The target is 50S ribosomal protein L7 from Lactobacillus.

Target sequence: MHNRKKIINFLGLIQRAGKIVSGTDLVVSSIKTGKVKLVIIASDLSKATRQEIEALAQKKGLPIIDEFSELEISQAIGKTRKVLAVSDLGFSKAIQKKLNEGV

Starting nanobody, numbered sequentially along the chain: QVQLVESGGGLVQAGGSLRLSCAASGISLSTSLMGWYRQAPGKERELVAGISPSGGSTYYADSVKGRFTISRDNAKNTVYLQMNSLKPEDTAVYYCAAVDLLRGSPEYWGQGTQVTVSS

The predicted pose of the binder on its target:
Amino acid sequence: MHNRKKIINFLGLIQRAGKIVSGTDLVVSSIKTGKVKLVIIASDLSKATRQEIEALAQKKGLPIIDEFSELEISQAIGKTRKVLAVSDLGFSKAIQKKLNEGV
Amino acid sequence: QVQLVESGGGLVQAGGSLRLSCAASGISLSTSLMGWYRQAPGKERELVAGISPSGGSTYYADSVKGRFTISRDNAKNTVYLQMNSLKPEDTAVYYCAAVDLLRGSPEYWGQGTQVTVSS
């Protein structure tokens, strides 16, 4: 059907595996310390916060996924969040593969 | 045309309760992820509660956990937010939002309902 539902469910799995950092401040600090492999930002994130995170991710060469709303991201991890970071390379690659397969 | 119409807002004293309703037309909520957002004066809009299409999964902002309960009645195509133990900081315009995960629909928003909590 749609990779959106599959990806949302997979983010829940990654959260339960302890490989998601969430919340703007904690994600920003995690990018700076080099533990992040993928950044996920809400499609409805404020312009200022989006620009800050995009600049940091670009500096570190990190991929960004921005096609999910805050409501969808929050459903995936079971708490209200606008920004996520995946700290595991394998999970990061798997998410990106699932996005490509939904085409 | 999709419409979300919020109702049930008003003025209430601190410690009181209100129940918000969000009635939908033009979209089936049985296949939609639903949420309540709020926006206080001078603040960015924040998500306070969300519920899965089936109602089996709910989540809340830390500021409202234990006080607010989101629920849905898919037969009435309506989502509710029960707000108990209201505080002045809960004062905001409350918006209902919907996303149909199966059809990839755009996010839909209501016009909002004012909740004012006096001390």
């Amino acid at each position: 059907m749609h990779n959106r539902k599959k990806i949302i469910n997979f983010l829940g799995l990654i959260q339960r595996a302890g490989k998601i950092v969430s919340g703007t401040d904690l994600v920003v600090s995690s990018i700076k310390t080099g533990k992040v492999k993928l950044v996920i930002i809400a499609s409805d994130l404020s312009k200022a916060t989006r620009q800050e995170i995009e600049a940091l991710a670009q500096k570190k060469g990190l991929p960004i996924i921005d096609e999910f709303s805050e409501l969808e991201i929050s459903q995936a991890i079971g708490k209200t969040r606008k920004v996520l970071a995946v700290s595991d390379l394998g999970f990061s690659k798997a998410i990106q593969k699932k996005l490509n397969e939904g085409v | 045309q999709v419409q979300l119409v919020e109702s049930g807002g008003g003025l209430v004293q601190a410690g009181g309760s209100l129940r918000l309703s969000c009635a939908a037309s033009g979209i089936s909520l049985s296949t939609s992820l639903m949420g309540w957002y709020r926006q206080a004066p001078g603040k960015e809009r924040e998500l306070v509660a969300g519920i899965s299409p089936s109602g089996g999964s709910t989540y809340y902002a830390d500021s409202v956990k234990g006080r607010f309960t989101i629920s849905r009645d898919n037969a009435k195509n309506t989502v509710y937010l029960q707000m108990n133990s209201l505080k002045p900081e809960d004062t905001a315009v409350y918006y209902c939002a919907a996303v149909d995960l199966l059809r990839g629909s755009p996010e839909y928003w209501g016009q909002g309902t004012q909740v004012t909590v006096s001390s």

Every structure and every effect on binding described here comes from computation rather than measurement.

## Trial 1: positions 33, 35 and 51

What happens when the binder has valine in place of Leu33, serine in place of Gly35 and valine in place of Ile51?

The combination is predicted to weaken binding greatly, so the starting design stays. In CDR1, Leu33 rests against the target's Leu71, Glu72 and Gln75, and Gly35 grazes Leu71. Ile51 in CDR2 just reaches target Gln75. Valine may be too short at 33, or serine may crowd position 35, but the variant cannot be placed reliably, so neither explanation can be checked.

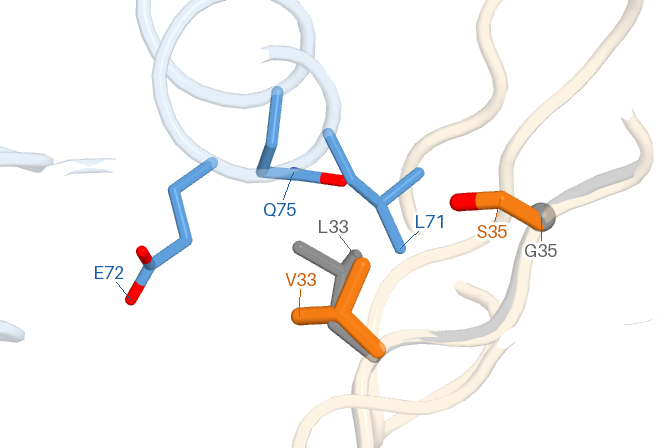
Valine in place of Leu33 and serine in place of Gly35 are overlaid on the earlier pose, with old side chains gray, new ones orange and target Leu71, Glu72 and Gln75 blue. Here and below, any dashes link polar atoms that lie close in one sampled model; the text follows the consensus of the predictions, so the two can differ.

## Trial 2: positions 35, 57 and 59

How does the binder fare with aspartate in place of Gly35, alanine in place of Ser57 and histidine in place of Tyr59?

Predicted binding weakens sharply, and no dependable pose emerges. In CDR2, Ser57 only brushes target Gln75, but Tyr59 hydrogen-bonds to the target's Leu71 backbone and lies across Ser74, Gln75, Gly78 and Lys79. Histidine's smaller ring may cover that surface poorly, while aspartate would put a charge beside nonpolar Leu71.

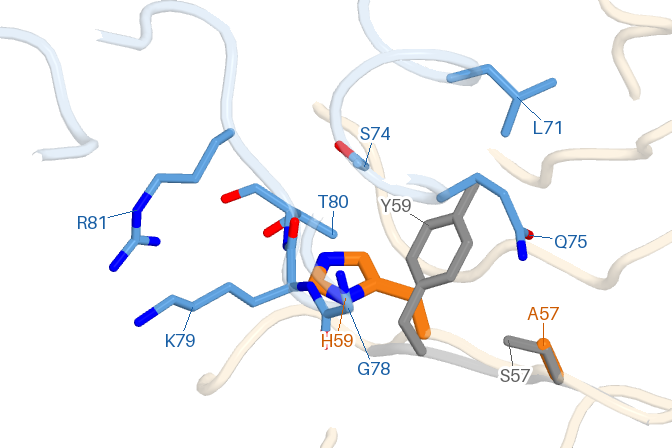
Histidine in place of Tyr59 and alanine in place of Ser57 appear on the earlier pose with target Leu71, Ser74, Gln75, Gly78 and Lys79.

## Trial 3: position 34

What does alanine in place of Met34 do in CDR1?

It is predicted to strengthen binding and is carried forward. Either residue makes only marginal contact with target Leu71, and the gains appear in the binder's framework. Tyr37 now packs against target Glu70 and Leu71, and the backbone of Leu47 hydrogen-bonds to Glu70. The smaller side chain may act indirectly, letting the framework settle against the target.

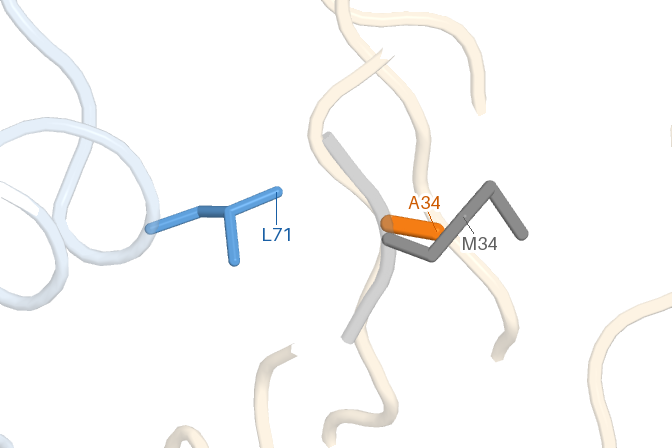
Alanine in place of Met34 is shown with target Leu71.

## Trial 4: positions 35 and 52

What follows from serine in place of Gly35 and glycine in place of Ser52?

The pair is predicted to bind far more weakly than the best design so far, with no reliable pose. The original residues lightly touch target Leu71 and Gln75, respectively. Serine at 35 also features in trial 1, which suggests little room there, although glycine at 52 could loosen CDR2.

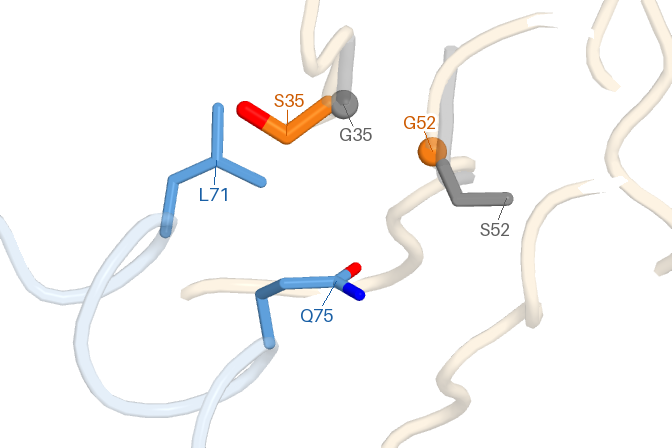
Serine in place of Gly35 and glycine in place of Ser52 are overlaid on the earlier pose with target Leu71 and Gln75.

## Trial 5: position 104

Does threonine in place of Gly104 in CDR3 make a difference?

Predicted binding is essentially unchanged, and glycine stays. Glycine has no consistent target contact, whereas threonine brushes the target's Met1 and Arg4. Meanwhile, binder Tyr37 loses its packing on target Leu71, and hydrogen bonds from binder Leu47 to Glu70 and Glu107 to Ser69 disappear. The contacts do not explain why these losses cost so little.

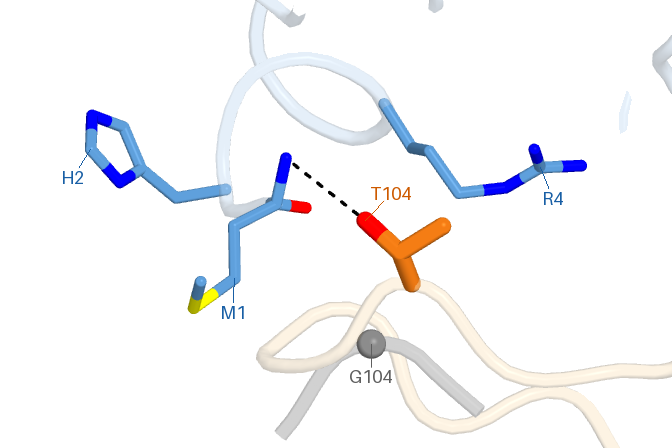
Threonine in place of Gly104 is shown with target Met1, His2 and Arg4.

## Trial 6: position 57

What is the effect of asparagine in place of Ser57?

Binding is predicted to stay about the same, so serine remains. Serine only skims target Gln75, and asparagine finds no lasting partner. This CDR2 position seems peripheral enough to accept either small polar residue.

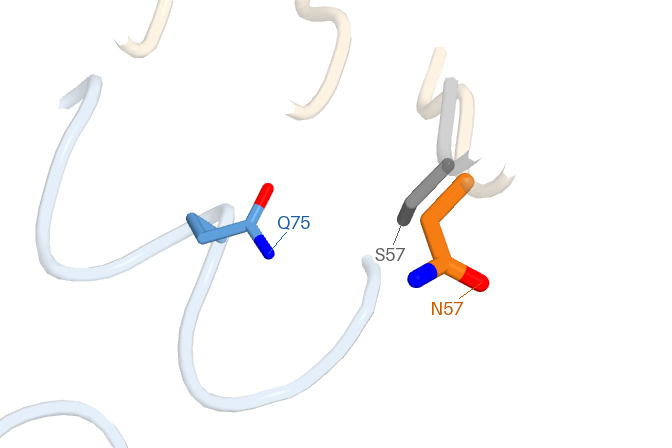
Asparagine in place of Ser57 is shown with target Gln75.

## Trial 7: positions 34 and 59

How do tryptophan in place of Ala34 and isoleucine in place of Tyr59 affect the binder?

They are predicted to weaken binding severely, leaving its placement uncertain. Tyr59 here hydrogen-bonds to the backbone of target Leu71 and Gln75 and packs against Ser74, Gln75 and Gly78. Isoleucine offers neither its hydroxyl nor its flat ring. Bulky tryptophan could also disturb the fold where Ala34 grazes target Leu71.

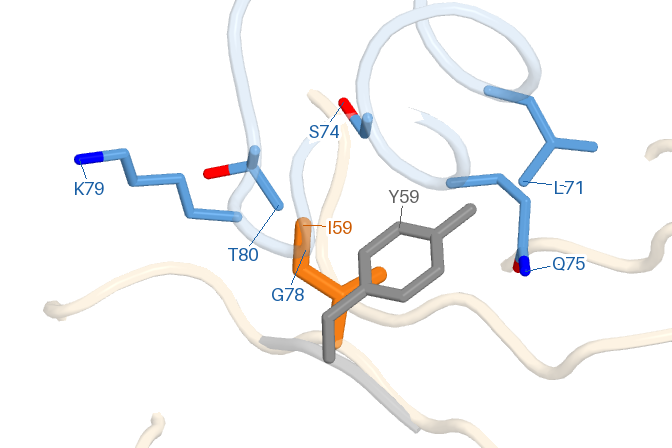
Isoleucine in place of Tyr59 appears on the earlier pose with target Leu71, Ser74, Gln75 and Gly78.

## Trial 8: positions 33 and 52

What comes of arginine in place of Leu33 with asparagine in place of Ser52?

Much weaker binding is predicted, without a trustworthy pose. Leu33 supplies a compact nonpolar surface to target Leu71, Glu72 and Gln75, while Ser52 hardly meets Gln75. Arginine might seem a partner for Glu72, but its long, charged side chain may fit badly beside Leu71. This trial alone cannot separate the two replacements.

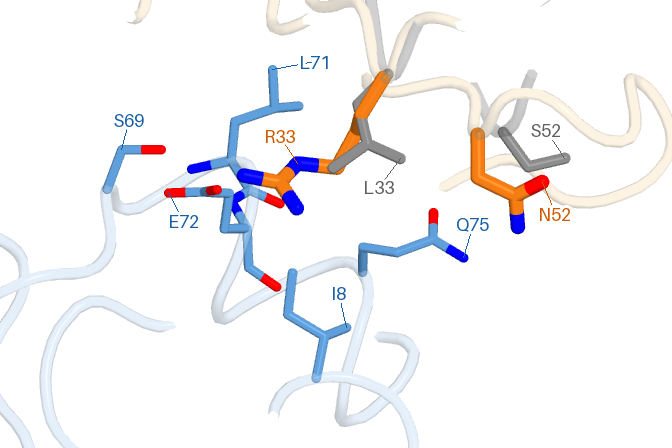
Arginine in place of Leu33 and asparagine in place of Ser52 are overlaid on the earlier pose with target Leu71, Glu72 and Gln75.

## Trial 9: positions 35, 52 and 97

What if the binder has proline in place of Gly35, glutamate in place of Ser52 and proline in place of Ala97?

These replacements are predicted to weaken binding greatly, and the new contacts cannot be established. Gly35 and CDR3's Ala97 both graze target Leu71, and Ser52 grazes Gln75. Proline restricts the backbone and removes a hydrogen-bond donor, so it may distort the strands facing Leu71. Glutamate adds both length and charge.

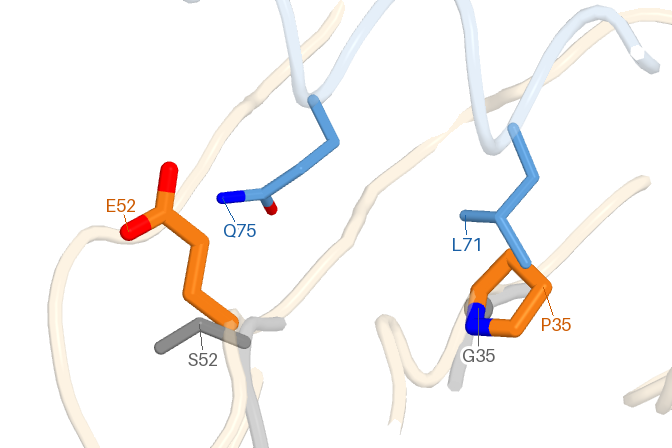
Glutamate in place of Ser52 and proline in place of Gly35 appear on the earlier pose with target Leu71 and Gln75.

## Trial 10: positions 52 and 107

How does the binder respond to asparagine in place of Ser52 and proline in place of Glu107?

The pair is predicted to strengthen binding, and both are kept. In CDR3, Glu107 hydrogen-bonds to target Ser69 but sits near the similarly negative Asp44. Proline packs against Ser69 without that charge, plausibly relieving repulsion. Position 52 still only brushes target Gln75.

Elsewhere, binder Tyr37 trades its hydrogen bond to the target's Leu71 backbone for one to Glu70. Binder Ser57 gains a hydrogen bond to Gln75, Tyr59 packs against target Thr80, and Glu44 loses its contacts with target Ser46. Neither replacement earns sole credit, but the tolerance of Asn52 points toward arginine as the problem in trial 8.

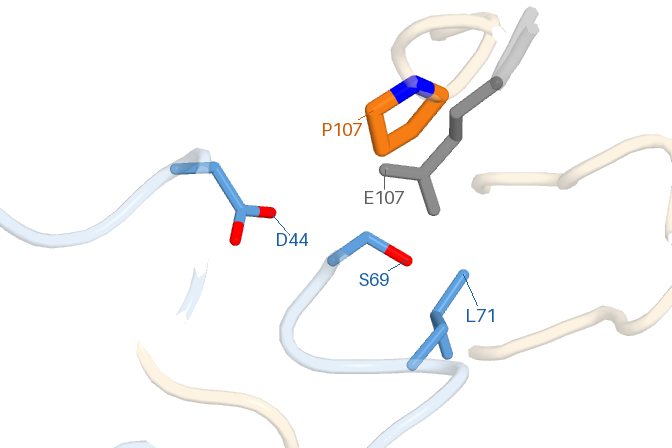
Proline in place of Glu107 is shown with target Asp44, Ser69 and Leu71.

## Trial 11: positions 52 and 97

What results from histidine in place of Asn52 and tryptophan in place of Ala97?

Predicted binding falls far below that of the best design so far, and no convincing pose is found. Both replacements put rings where smaller residues just reach the target, at Gln75 and Leu71 respectively. Crowding at either site is a plausible cause.

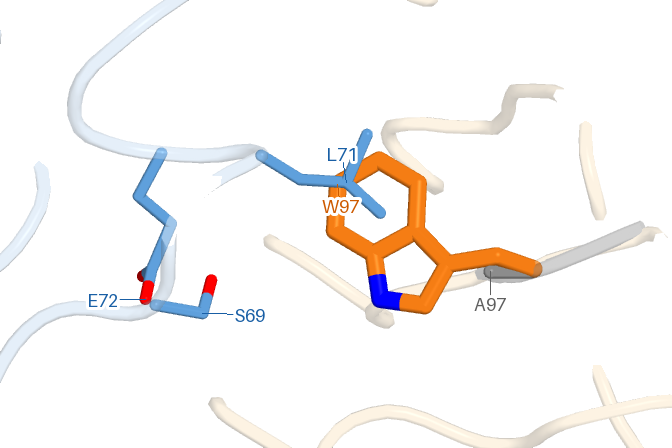
Tryptophan in place of Ala97 is overlaid on the earlier pose with target Ser69, Leu71 and Glu72.

## Trial 12: positions 33, 57 and 105

What happens with isoleucine in place of Leu33, asparagine in place of Ser57 and arginine in place of Ser105?

Together they are predicted to strengthen binding, and all three are carried forward. By this stage Leu33 packs only against target Glu72 and Gln75. Isoleucine, similarly nonpolar but branched nearer the backbone, also reaches Leu71. Asn57 gives up serine's hydrogen bond to Gln75, and position 105 in CDR3 has no stable target contact with either residue. Binder Tyr37 loses its packing on Leu71, and Tyr59 its bond to that residue's backbone. A better fit at 33 may explain the gain, but no variant isolates it.

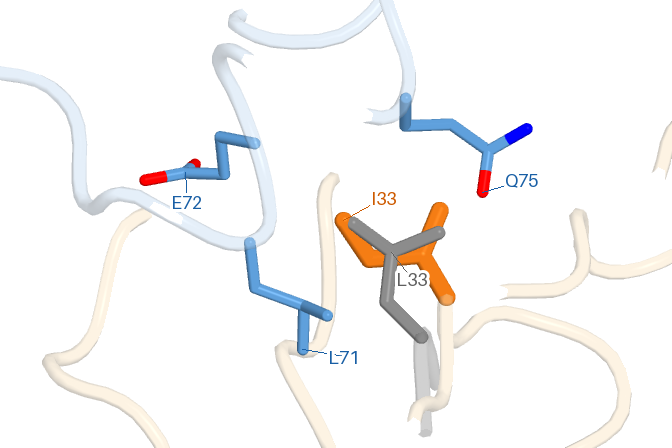
Isoleucine in place of Leu33 is shown with target Leu71, Glu72 and Gln75.

## Trial 13: position 52

What does glutamine in place of Asn52 do?

This single replacement is predicted to weaken binding sharply. In the best design so far, the backbone of Asn52 hydrogen-bonds to target Gln75. Glutamine packs against Gln75 but loses the bond, and added packing between binder Leu101 and target Glu72 does not compensate. One extra methylene may be enough to push CDR2 out of position.

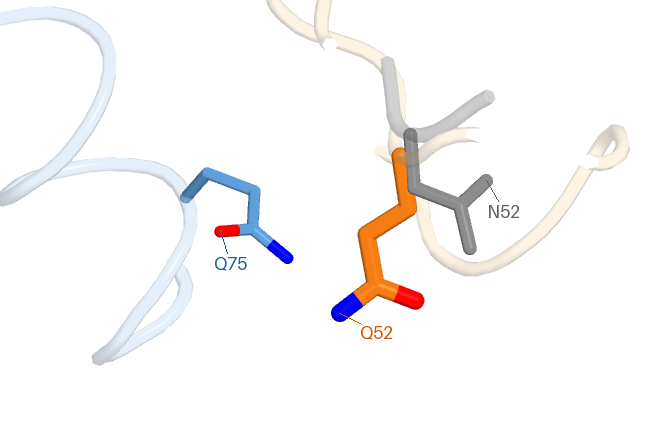
Glutamine in place of Asn52 is shown with target Gln75.

## Trial 14: positions 34 and 107

How does the design fare with methionine in place of Ala34 and glutamate in place of Pro107?

Restoring these starting residues is predicted to weaken binding greatly. Position 34 still just grazes target Leu71. Glutamate keeps the packing on target Ser69 but returns a negative charge to the vicinity of Asp44, a likely penalty, though methionine may share the blame. Binder Tyr59 regains its hydrogen bond to the Leu71 backbone, showing that an added bond need not mean a better design.

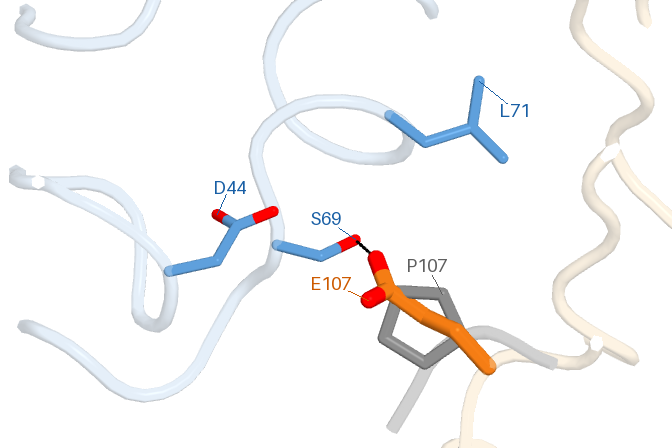
Glutamate in place of Pro107 is shown with target Asp44, Ser69 and Leu71.

## Trial 15: positions 35, 101 and 107

What is the effect of isoleucine in place of Gly35, isoleucine in place of Leu101 and arginine in place of Pro107?

Binding is predicted to be far weaker, with no dependable pose. In CDR3, Leu101 lies against target Lys5 and Pro107 against Ser69, and either contact could suffer. Arginine might attract target Asp44, but crowding between position 35 and target Leu71 could mask any benefit.

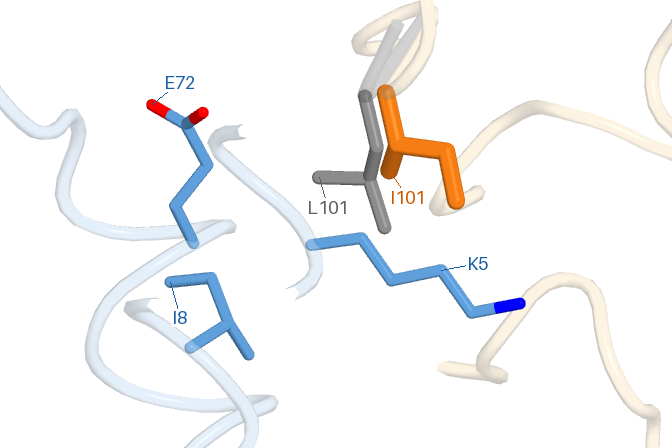
Isoleucine in place of Leu101 appears on the earlier pose with target Lys5, Ile8 and Glu72.

## Trial 16: positions 35, 50 and 104

What follows from leucine in place of Gly35, glutamine in place of Gly50 and leucine in place of Gly104?

Predicted binding weakens steeply, and the binder cannot be positioned with confidence. The three glycines, one in each CDR, lightly touch target Leu71, Gln75 and Arg4, respectively. Since position 104 tolerates threonine in trial 5, added bulk at 35 or 50 is the likelier cause.

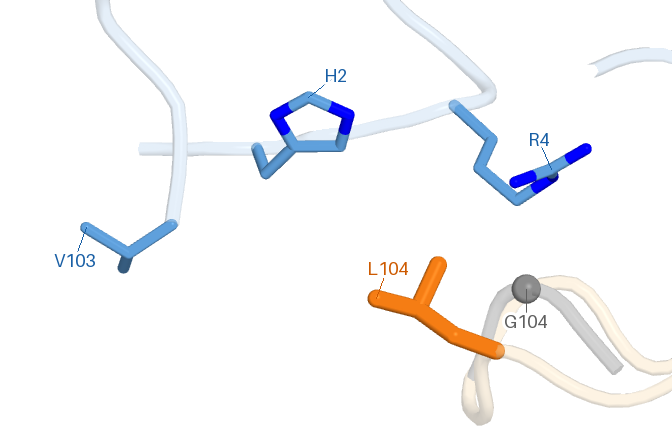
Leucine in place of Gly104 is overlaid on the earlier pose with target His2, Arg4 and Val103.

## What the predictions favor

The best design overall comes from trial 12 and is predicted to bind far more strongly than the starting nanobody. Its new residues are Ile33, Ala34, Asn52, Asn57, Arg105 and Pro107.

Final sequence: QVQLVESGGGLVQAGGSLRLSCAASGISLSTSIAGWYRQAPGKERELVAGINPSGGNTYYADSVKGRFTISRDNAKNTVYLQMNSLKPEDTAVYYCAAVDLLRGRPPYWGQGTQVTVSS

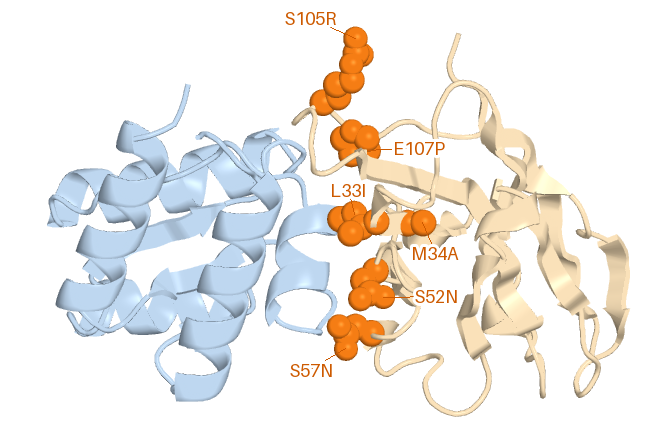
The final complex shows the target in pale blue and the binder in pale orange, with side chains that differ from the start as orange spheres.

The predictions favor a binder that fits closely around the target's Glu70, Leu71, Glu72 and Gln75. This means a branched nonpolar residue at binder position 33, and tyrosine at 59 to span target Ser74, Gln75 and the Gly78 to Thr80 loop. They also favor alanine at 34, a short polar residue such as asparagine at 52, and uncharged proline at 107 against target Ser69.

The framework carries much of the modelled interface, although no trial varies these residues. Tyr37 hydrogen-bonds to target Glu70, Leu47 packs against Glu70, Leu71 and Thr80, and Glu44 forms a salt bridge with target Lys82. In CDR3, nonpolar Val99 and Leu101 meet target Glu72 and Lys5, respectively. Binder positions 57 and 104 tolerate the modest polar replacements tried there singly.

The predictions argue against lengthening Asn52 or placing a negative charge near target Asp44. They also suggest keeping binder Gly35, Gly50, Tyr59 and Ala97 and avoiding arginine at 33, though this advice is less certain because those replacements always come in combination with others.